Interviewer: The target is a putative pterin-4-alpha-carbinolamine dehydratase from Nocardia: MPMNIRAVLGVDYDTGIEMVGEIGKVAIELEHRPDIDIRWTGLRIPMTTHTAGDVITELDFLLIDRIDEIARSHGAR

The starting antibody Fv, numbered sequentially along each chain, is: VH: QVQLVQSGAEVKKPGSSVKVSCKASGGDIRTNKISWVRQAPGQGLEWMGSILPLIGKLNYAQKFQGRVTITADESTSTAYMELSSLRSEDTAVYYCARTTLFRIDHWGQGTLVTVSS VL: DIQMTQSPSSVSASVGDRVTITCRASQGIYNELNWYQQKPGKAPKLLIYAARRLHSGVPSRFSGSGSGTDFTLTISSLQPEDFATYYCQQTAKGNTFGQGTKVEIK

This is the structural model for those sequences.
Amino acid sequence: MPMNIRAVLGVDYDTGIEMVGEIGKVAIELEHRPDIDIRWTGLRIPMTTHTAGDVITELDFLLIDRIDEIARSHGAR
Amino acid sequence: QVQLVQSGAEVKKPGSSVKVSCKASGGDIRTNKISWVRQAPGQGLEWMGSILPLIGKLNYAQKFQGRVTITADESTSTAYMELSSLRSEDTAVYYCARTTLFRIDHWGQGTLVTVSS
Amino acid sequence: DIQMTQSPSSVSASVGDRVTITCRASQGIYNELNWYQQKPGKAPKLLIYAARRLHSGVPSRFSGSGSGTDFTLTISSLQPEDFATYYCQQTAKGNTFGQGTKVEIK
């Protein structure tokens, strides 16, 4: 079960699909690939807790920061 | 505000190598993708490669594969680009650049490298 | 490799003119296309990203359009400070710049 979820609300479905593509490209670039769940109510990006060293935890934070940047560029939160 | 400050101009002989530095001030380079782009006199922009220091991920343009080495020193917030086996056609201004979400939003001032006998 | 071809190579125009620059990709890149402006002796600066999104601080007379293989940068009313060389960049697979379009003020 995921321990952390980044939820993006306040976007219509079509904008959400654009964001999924952008988030996916970032995830591939970081080599850190979350599940992405899109619904009519918004996006959910569950983050699983990793037991590896500092780099993996830091990658979770970086991915969240990039998701936040993408959300802001689309007028979402 | 991030600033990228590059090392000074260099004059090199053919067959030698050059290593250009790019220091990030006002920020840390660990989580920033640093790209290298060159521009020969009167010519266009040419992408050379990039590094994401946090995971050590490197990408090199095929044209430069085998001649270019990109590194980063996280303790000094400095990225490096080394180009070996220099030729006269490698004379160019070399830029480092910060890439955020697949676009270059900050550029260094450029470093002129002149390759001549 | 995805190749990027800009046209025209140069354009001479008057202040107030509408200037259009095109960029064509050798294969589909969806919207993964940026535009940069470079003035003599200076580093480039970002104008447009994701084909049509205006970068912060860029005047609204600049606009981008297109998707797939054909892209356009438009300057709706050319100003004296807009004479420069303009470059497109694809980021869909690797990174490739177009060869540049020089805009000169008459």
């Amino acid at each position: 079960m995921p321990m952390n979820i980044r939820a993006v609300l306040g976007v219509d479905y079509d904008t959400g699909i654009e964001m999924v593509g952008e988030i996916g490209k970032v995830a591939i670039e970081l080599e850190h690939r979350p599940d992405i769940d899109i619904r009519w109510t918004g996006l959910r990006i569950p983050m699983t807790t990793h037991t590896a060293g500092d780099v993996i935890t830091e990658l979770d934070f970086l991915l969240i920061d990039r998701i936040d940047e993408i959300a802001r560029s689309h007028g979402a939160r | 505000q991030v600033q990228l400050v590059q090392s000074g101009a260099e004059v090199k002989k053919p067959g030698s190598s050059v290593k250009v530095s790019c220091k990030a001030s006002g920020g840390d380079i660990r989580t920033n993708k640093i790209s290298w782009v060159r521009q020969a006199p009167g010519q266009g922009l040419e992408w050379m490669g990039s590094i994401l220091p946090l995971i050590g991920k490197l990408n090199y343009a095929q044209k430069f594969q085998g001649r270019v080495t990109i590194t980063a020193d996280e303790s000094t917030s400095t990225a490096y680009m080394e180009l070996s086996s220099l030729r006269s056609e490698d004379t160019a201004v070399y830029y480092c650049a910060r890439t955020t979400l697949f676009r270059i939003d900050h550029w260094g001032q450029g470093t002129l490298v002149t390759v001549s006998s | 490799d995805i190749q990027m071809t800009q046209s025209p190579s140069s354009v001479s125009a008057s202040v107030g003119d509408r200037v259009t620059i095109t960029c064509r990709a050798s294969q589909g890149i969806y919207n993964e296309l940026n535009w940069y402006q470079q003035k003599p002796g200076k580093a480039p600066k970002l104008l447009i990203y994701a084909a049509r999104r205006l970068h912060s601080g860029v005047p609204s007379r600049f606009s981008g359009s297109g998707s797939g293989t054909d892209f356009t940068l438009t300057i709706s009313s050319l100003q004296p400070e807009d004479f420069a060389t303009y470059y497109c960049q694809q980021t869909a697979k690797g990174n490739t710049f177009g060869q540049g379009t020089k805009v000169e003020i008459k």

Designer: Every structure and outcome here is a model's prediction, with no binding measured.

Interviewer: The first step is heavy-chain L52Q/F102H. L52 grazes target E29 and L30, while F102 rests against target K25, V26 and E29. What happens?

Designer: The variant is far less likely to bind, by the model, and has no reliable pose. Both mutations make hydrophobic side chains more polar, which may spoil the packing. The starting design remains the parent.

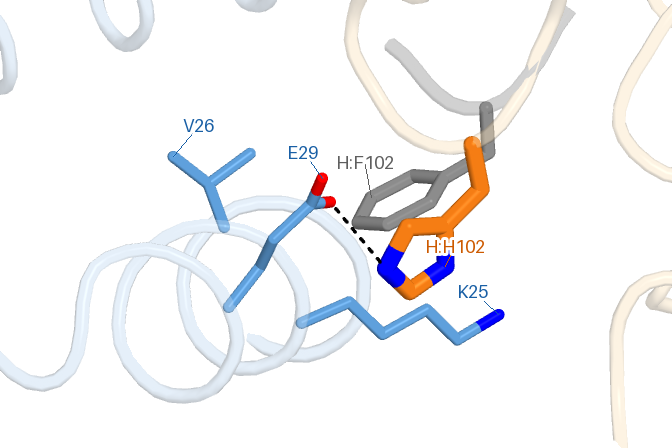
Heavy-chain F102H near target K25, V26 and E29, with the old side chain gray, the new one orange and target residues blue. Here and below, any dashes link polar atoms that lie close in one sampled model; the text counts only contacts that most of the models share.

Interviewer: Next is heavy-chain N59K/L101R/F102Y. N59 brushes target E29, L101 lies against target R66, E69 and I70, and F102 sits as before.

Designer: The modelled interface deteriorates. K59 finds no lasting partner, R101 trades target R66 for V26, and Y102 loses target V26. Added polarity may suit this partly hydrophobic patch poorly.

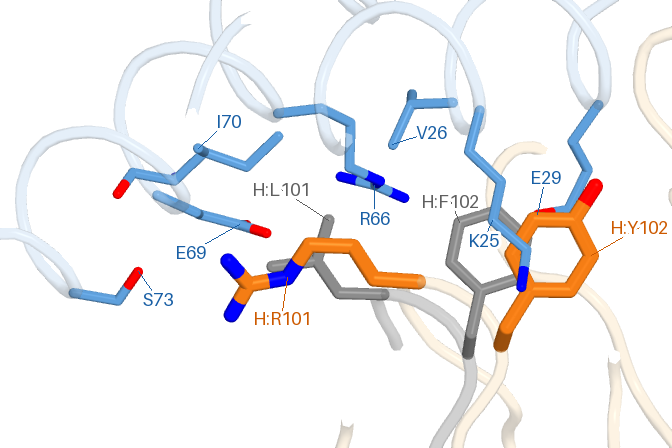
Heavy-chain L101R/F102Y among target K25, V26, E29, R66, E69 and I70.

Interviewer: What about light-chain E32T? The glutamate packs against target K25 and forms a salt bridge with it.

Designer: That is predicted to weaken binding. Threonine still touches the lysine, but probably offers too little surface to make up for the lost charge pair.

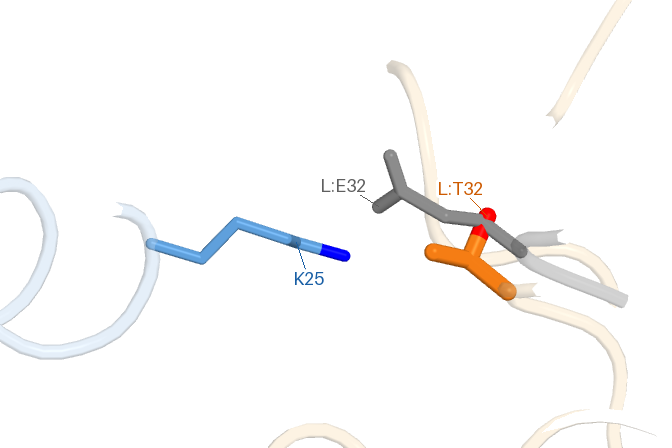
Light-chain E32T beside target K25.

Interviewer: And heavy-chain T100H, where threonine hardly reaches target E69?

Designer: The modelled interaction gets stronger, and this becomes the parent. Histidine lies against target R66 and E69 and hydrogen-bonds to E69, so its longer reach seems to put an underused position to work.

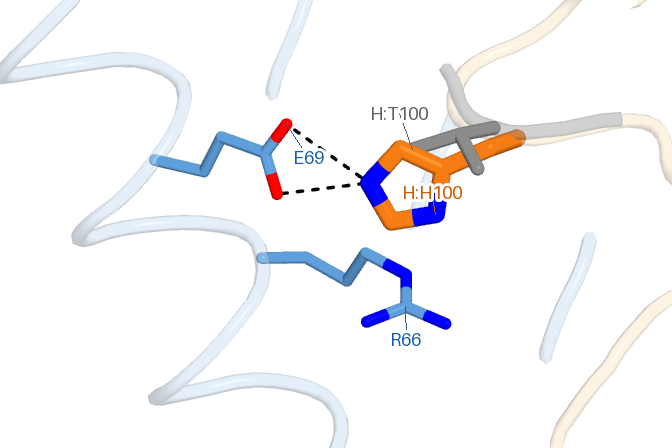
Heavy-chain T100H with target R66 and E69.

Interviewer: Light-chain E32W replaces the glutamate paired with target K25. How does it fare?

Designer: Predicted binding is about the same, so the parent stays. Tryptophan covers target E22 and K25, and light-chain A92 gains a backbone hydrogen bond to that lysine. These gains plausibly offset the missing salt bridge.

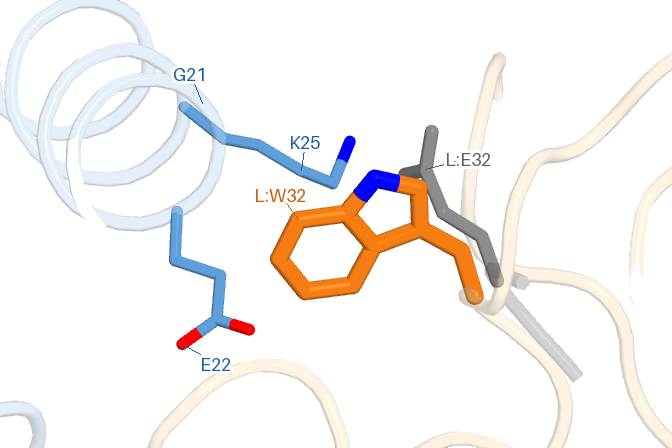
Light-chain E32W near target G21, E22 and K25.

Interviewer: Now heavy-chain T31S/K57R/R103S. T31 touches target L62, and its backbone hydrogen-bonds to target R66. K57 hydrogen-bonds to the target backbone at I28 and E29 and pairs with target E31. R103 skims target E69.

Designer: Together they are predicted to impair binding. S31 preserves its contacts, but R57 keeps only the salt bridge and S103 has no steady partner. The lost backbone bonds may contribute.

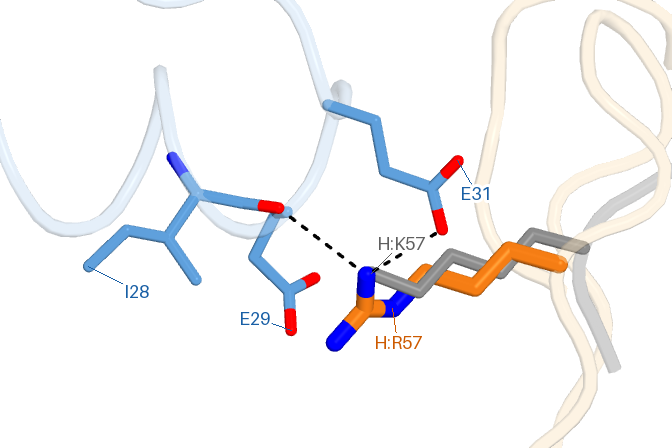
Heavy-chain K57R beside target I28, E29 and E31.

Interviewer: Then heavy-chain T31Y/L54I? T31 has those same contacts, and L54 leans on target E58 and L59.

Designer: The modelled interface improves, giving a new parent. Y31 keeps the old contacts and adds packing and a hydrogen bond with target E58, while I54 also reaches target L62. Fuller coverage of this helix probably helps, though neither mutation can be credited alone.

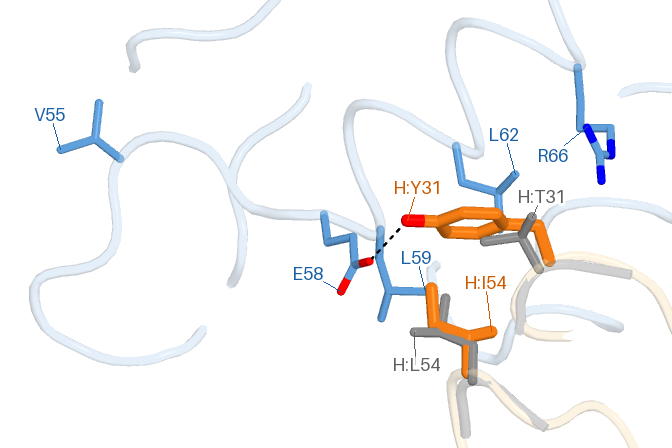
Heavy-chain T31Y/L54I with target E58, L59, L62 and R66.

Interviewer: Heavy-chain Y31M/H100D changes the tyrosine on target E58, L62 and R66, and the histidine on target R66 and E69. What follows?

Designer: The modelled interaction gets weaker. M31 still packs but loses both hydrogen bonds. D100 forms a salt bridge with target R66, yet sits near the equally negative E69, where repulsion may undercut that gain.

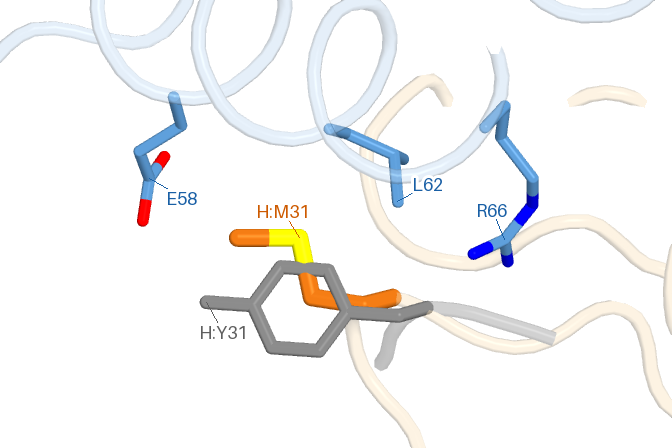
Heavy-chain Y31M near target E58, L62 and R66.

Interviewer: Take heavy-chain L52V/K57N with light-chain R53K. In this parent, L52 touches target L30, K57 holds the target's I28 and E29 backbone and E31, and R53 pairs with target E22.

Designer: The combination is predicted to weaken binding sharply. V52 shifts to target E29, N57 retains just the backbone bond to E29, and K53 only grazes target S73 and H74. Losing salt bridges to two target glutamates is a likely cause.

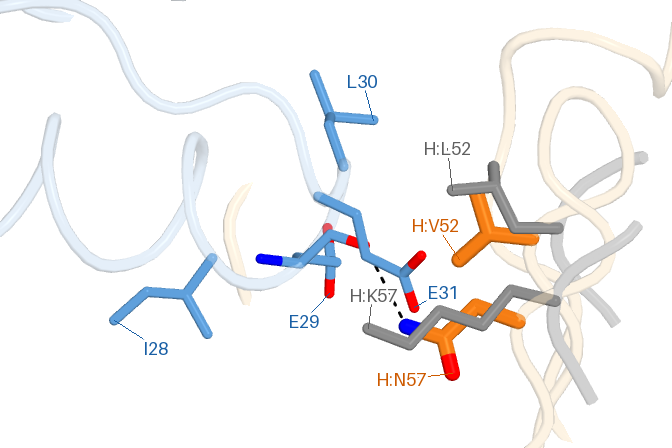
Heavy-chain L52V/K57N with target I28, E29, L30 and E31.

Interviewer: How about heavy-chain Y31L/L52F/I54M? Y31 engages target E58, L62 and R66, L52 touches target L30, and I54 covers target E58, L59 and L62.

Designer: By the model, this is less likely to bind. F52 spreads over target E29, L30 and L62, and M54 keeps the same partners, but L31 retains only the backbone bond. The tyrosine's grip on target E58 may be hard to replace.

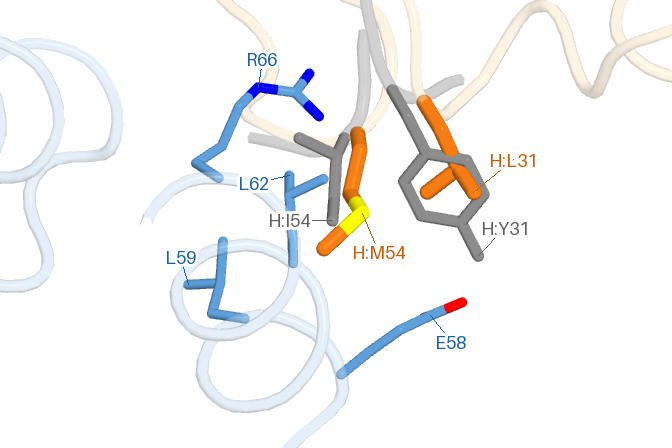
Heavy-chain Y31L/I54M near target E58, L59, L62 and R66.

Interviewer: Next, heavy-chain K33P with light-chain N31K/E32W. K33 forms a salt bridge with target E29, N31 has no steady contact, and E32 pairs with target K25.

Designer: This is predicted to strengthen binding and becomes the parent. P33 still touches target E29, without the salt bridge. K31 pairs with target E18 and E22, and W32 covers target G21, E22 and K25. Since E32W alone was neutral earlier, the new charge pairs are a plausible source, though the proline may contribute.

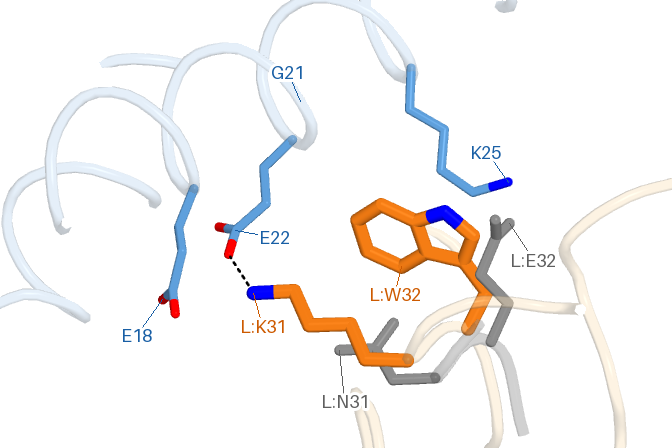
Light-chain N31K/E32W with target E18, G21, E22 and K25.

Interviewer: And heavy-chain N32A/K57R? N32 barely meets target R66, while K57 still holds target I28, E29 and E31.

Designer: The modelled interface deteriorates. Both positions keep their contacts, so those don't explain it.

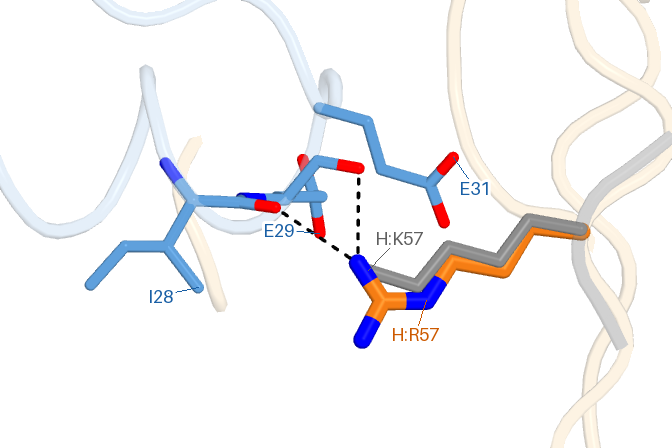
Heavy-chain K57R near target I28, E29 and E31.

Interviewer: What of heavy-chain N32H with light-chain A92H? The old residues just brush target R66 and K25, respectively.

Designer: The prediction hardly moves, and the parent stays. H32 remains marginal, and H92 makes a backbone hydrogen bond to target K25, apparently adding little.

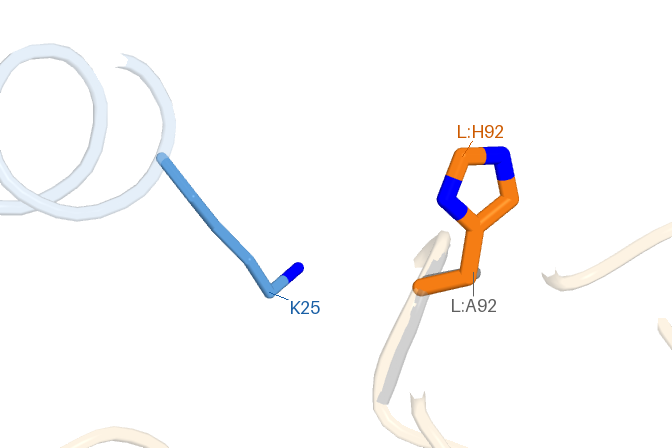
Light-chain A92H beside target K25.

Interviewer: Heavy-chain F102K swaps the ring lying on target K25, V26 and E29 for lysine. The result?

Designer: It is predicted to impair binding severely. K102 makes no stable contact, and heavy-chain L52 loses target E29. This single mutation suggests that the site needs a hydrophobic ring, even with a glutamate nearby.

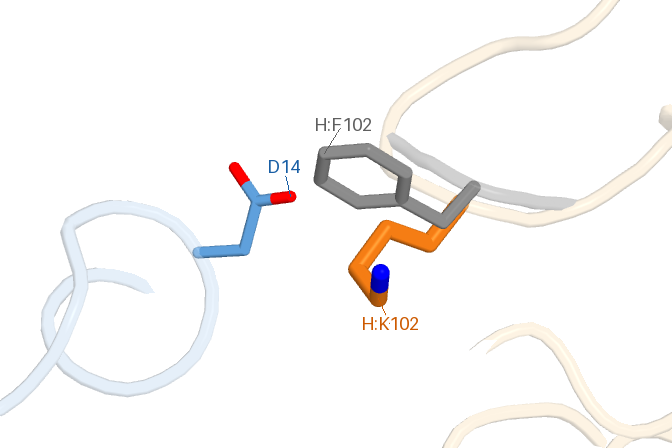
Heavy-chain F102K with target D14, the old binder superimposed on the new pose.

Interviewer: Then heavy-chain L101I with light-chain W32L? L101 rests on target R66 and E69, and W32 on target G21, E22 and K25.

Designer: The modelled interaction gets weaker. I101 adds target I70, but L32 touches only target K25, and light-chain K31 loses target E22. The smaller side chain at light-chain 32 may loosen this edge.

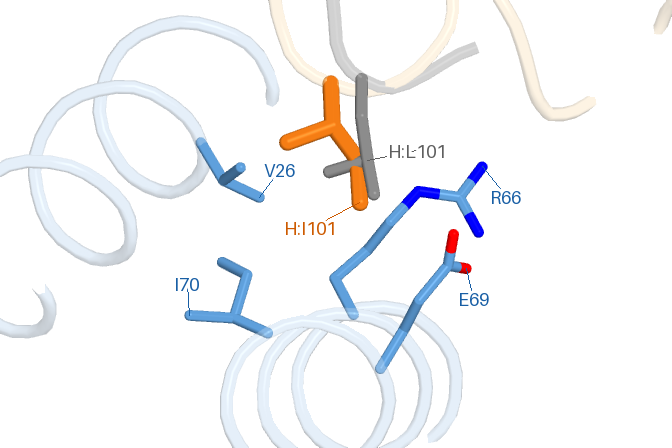
Heavy-chain L101I among target V26, R66, E69 and I70.

Interviewer: And light-chain A92H alone, where alanine scarcely touches target K25?

Designer: Predicted binding is essentially unchanged, and the parent stays. Histidine also only skims the lysine, suggesting a peripheral position.

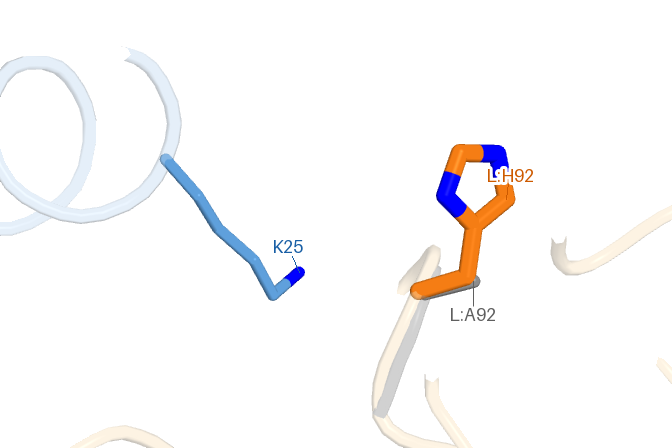
Light-chain A92H near target K25.

Interviewer: Which design comes out best overall?

Designer: The one with heavy-chain T31Y/K33P/L54I/T100H and light-chain N31K/E32W. It has a confidently modelled interface and is predicted to be far more likely to bind than the start: VH: QVQLVQSGAEVKKPGSSVKVSCKASGGDIRYNPISWVRQAPGQGLEWMGSILPIIGKLNYAQKFQGRVTITADESTSTAYMELSSLRSEDTAVYYCARTHLFRIDHWGQGTLVTVSS VL: DIQMTQSPSSVSASVGDRVTITCRASQGIYKWLNWYQQKPGKAPKLLIYAARRLHSGVPSRFSGSGSGTDFTLTISSLQPEDFATYYCQQTAKGNTFGQGTKVEIK

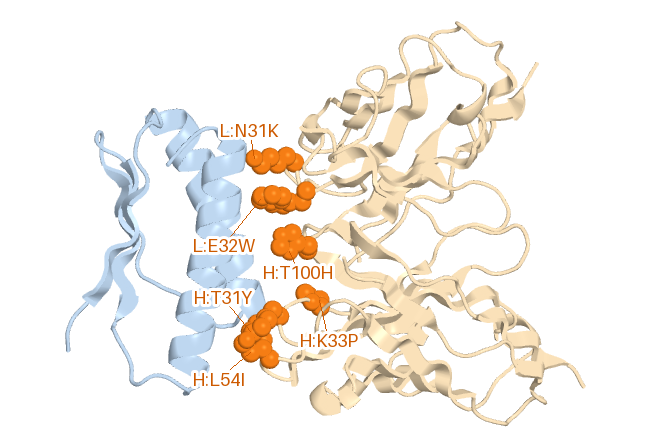
The final complex, with the target pale blue, the binder pale orange and side chains that differ from the start as orange spheres.

Interviewer: So what does this target want from a binder?

Designer: The predictions favor hydrophobic packing bordered by matching charges and hydrogen bonds. The clearest anchor is heavy-chain F102 on target K25, V26 and E29. Aliphatic side chains at heavy-chain 52, 54 and 55 cover target L30, L59 and L62, with leucine at heavy-chain 101 against target R66 and E69. Rings that can hydrogen-bond suit heavy-chain 31 and 100, where tyrosine meets target E58 and histidine meets target E69.

Lysines at heavy-chain 57 and light-chain 31 complement target E31 and the target E18/E22 pair, respectively. Light-chain 32 favors either a glutamate or a broad tryptophan against target K25.

The predictions argue against lysine at heavy-chain 102 and threonine at light-chain 32. Less certainly, because the mutations came in groups, they discourage polar replacements at heavy-chain 52, 101 and 102, an acid beside target E69, and giving up heavy-chain Y31 or K57.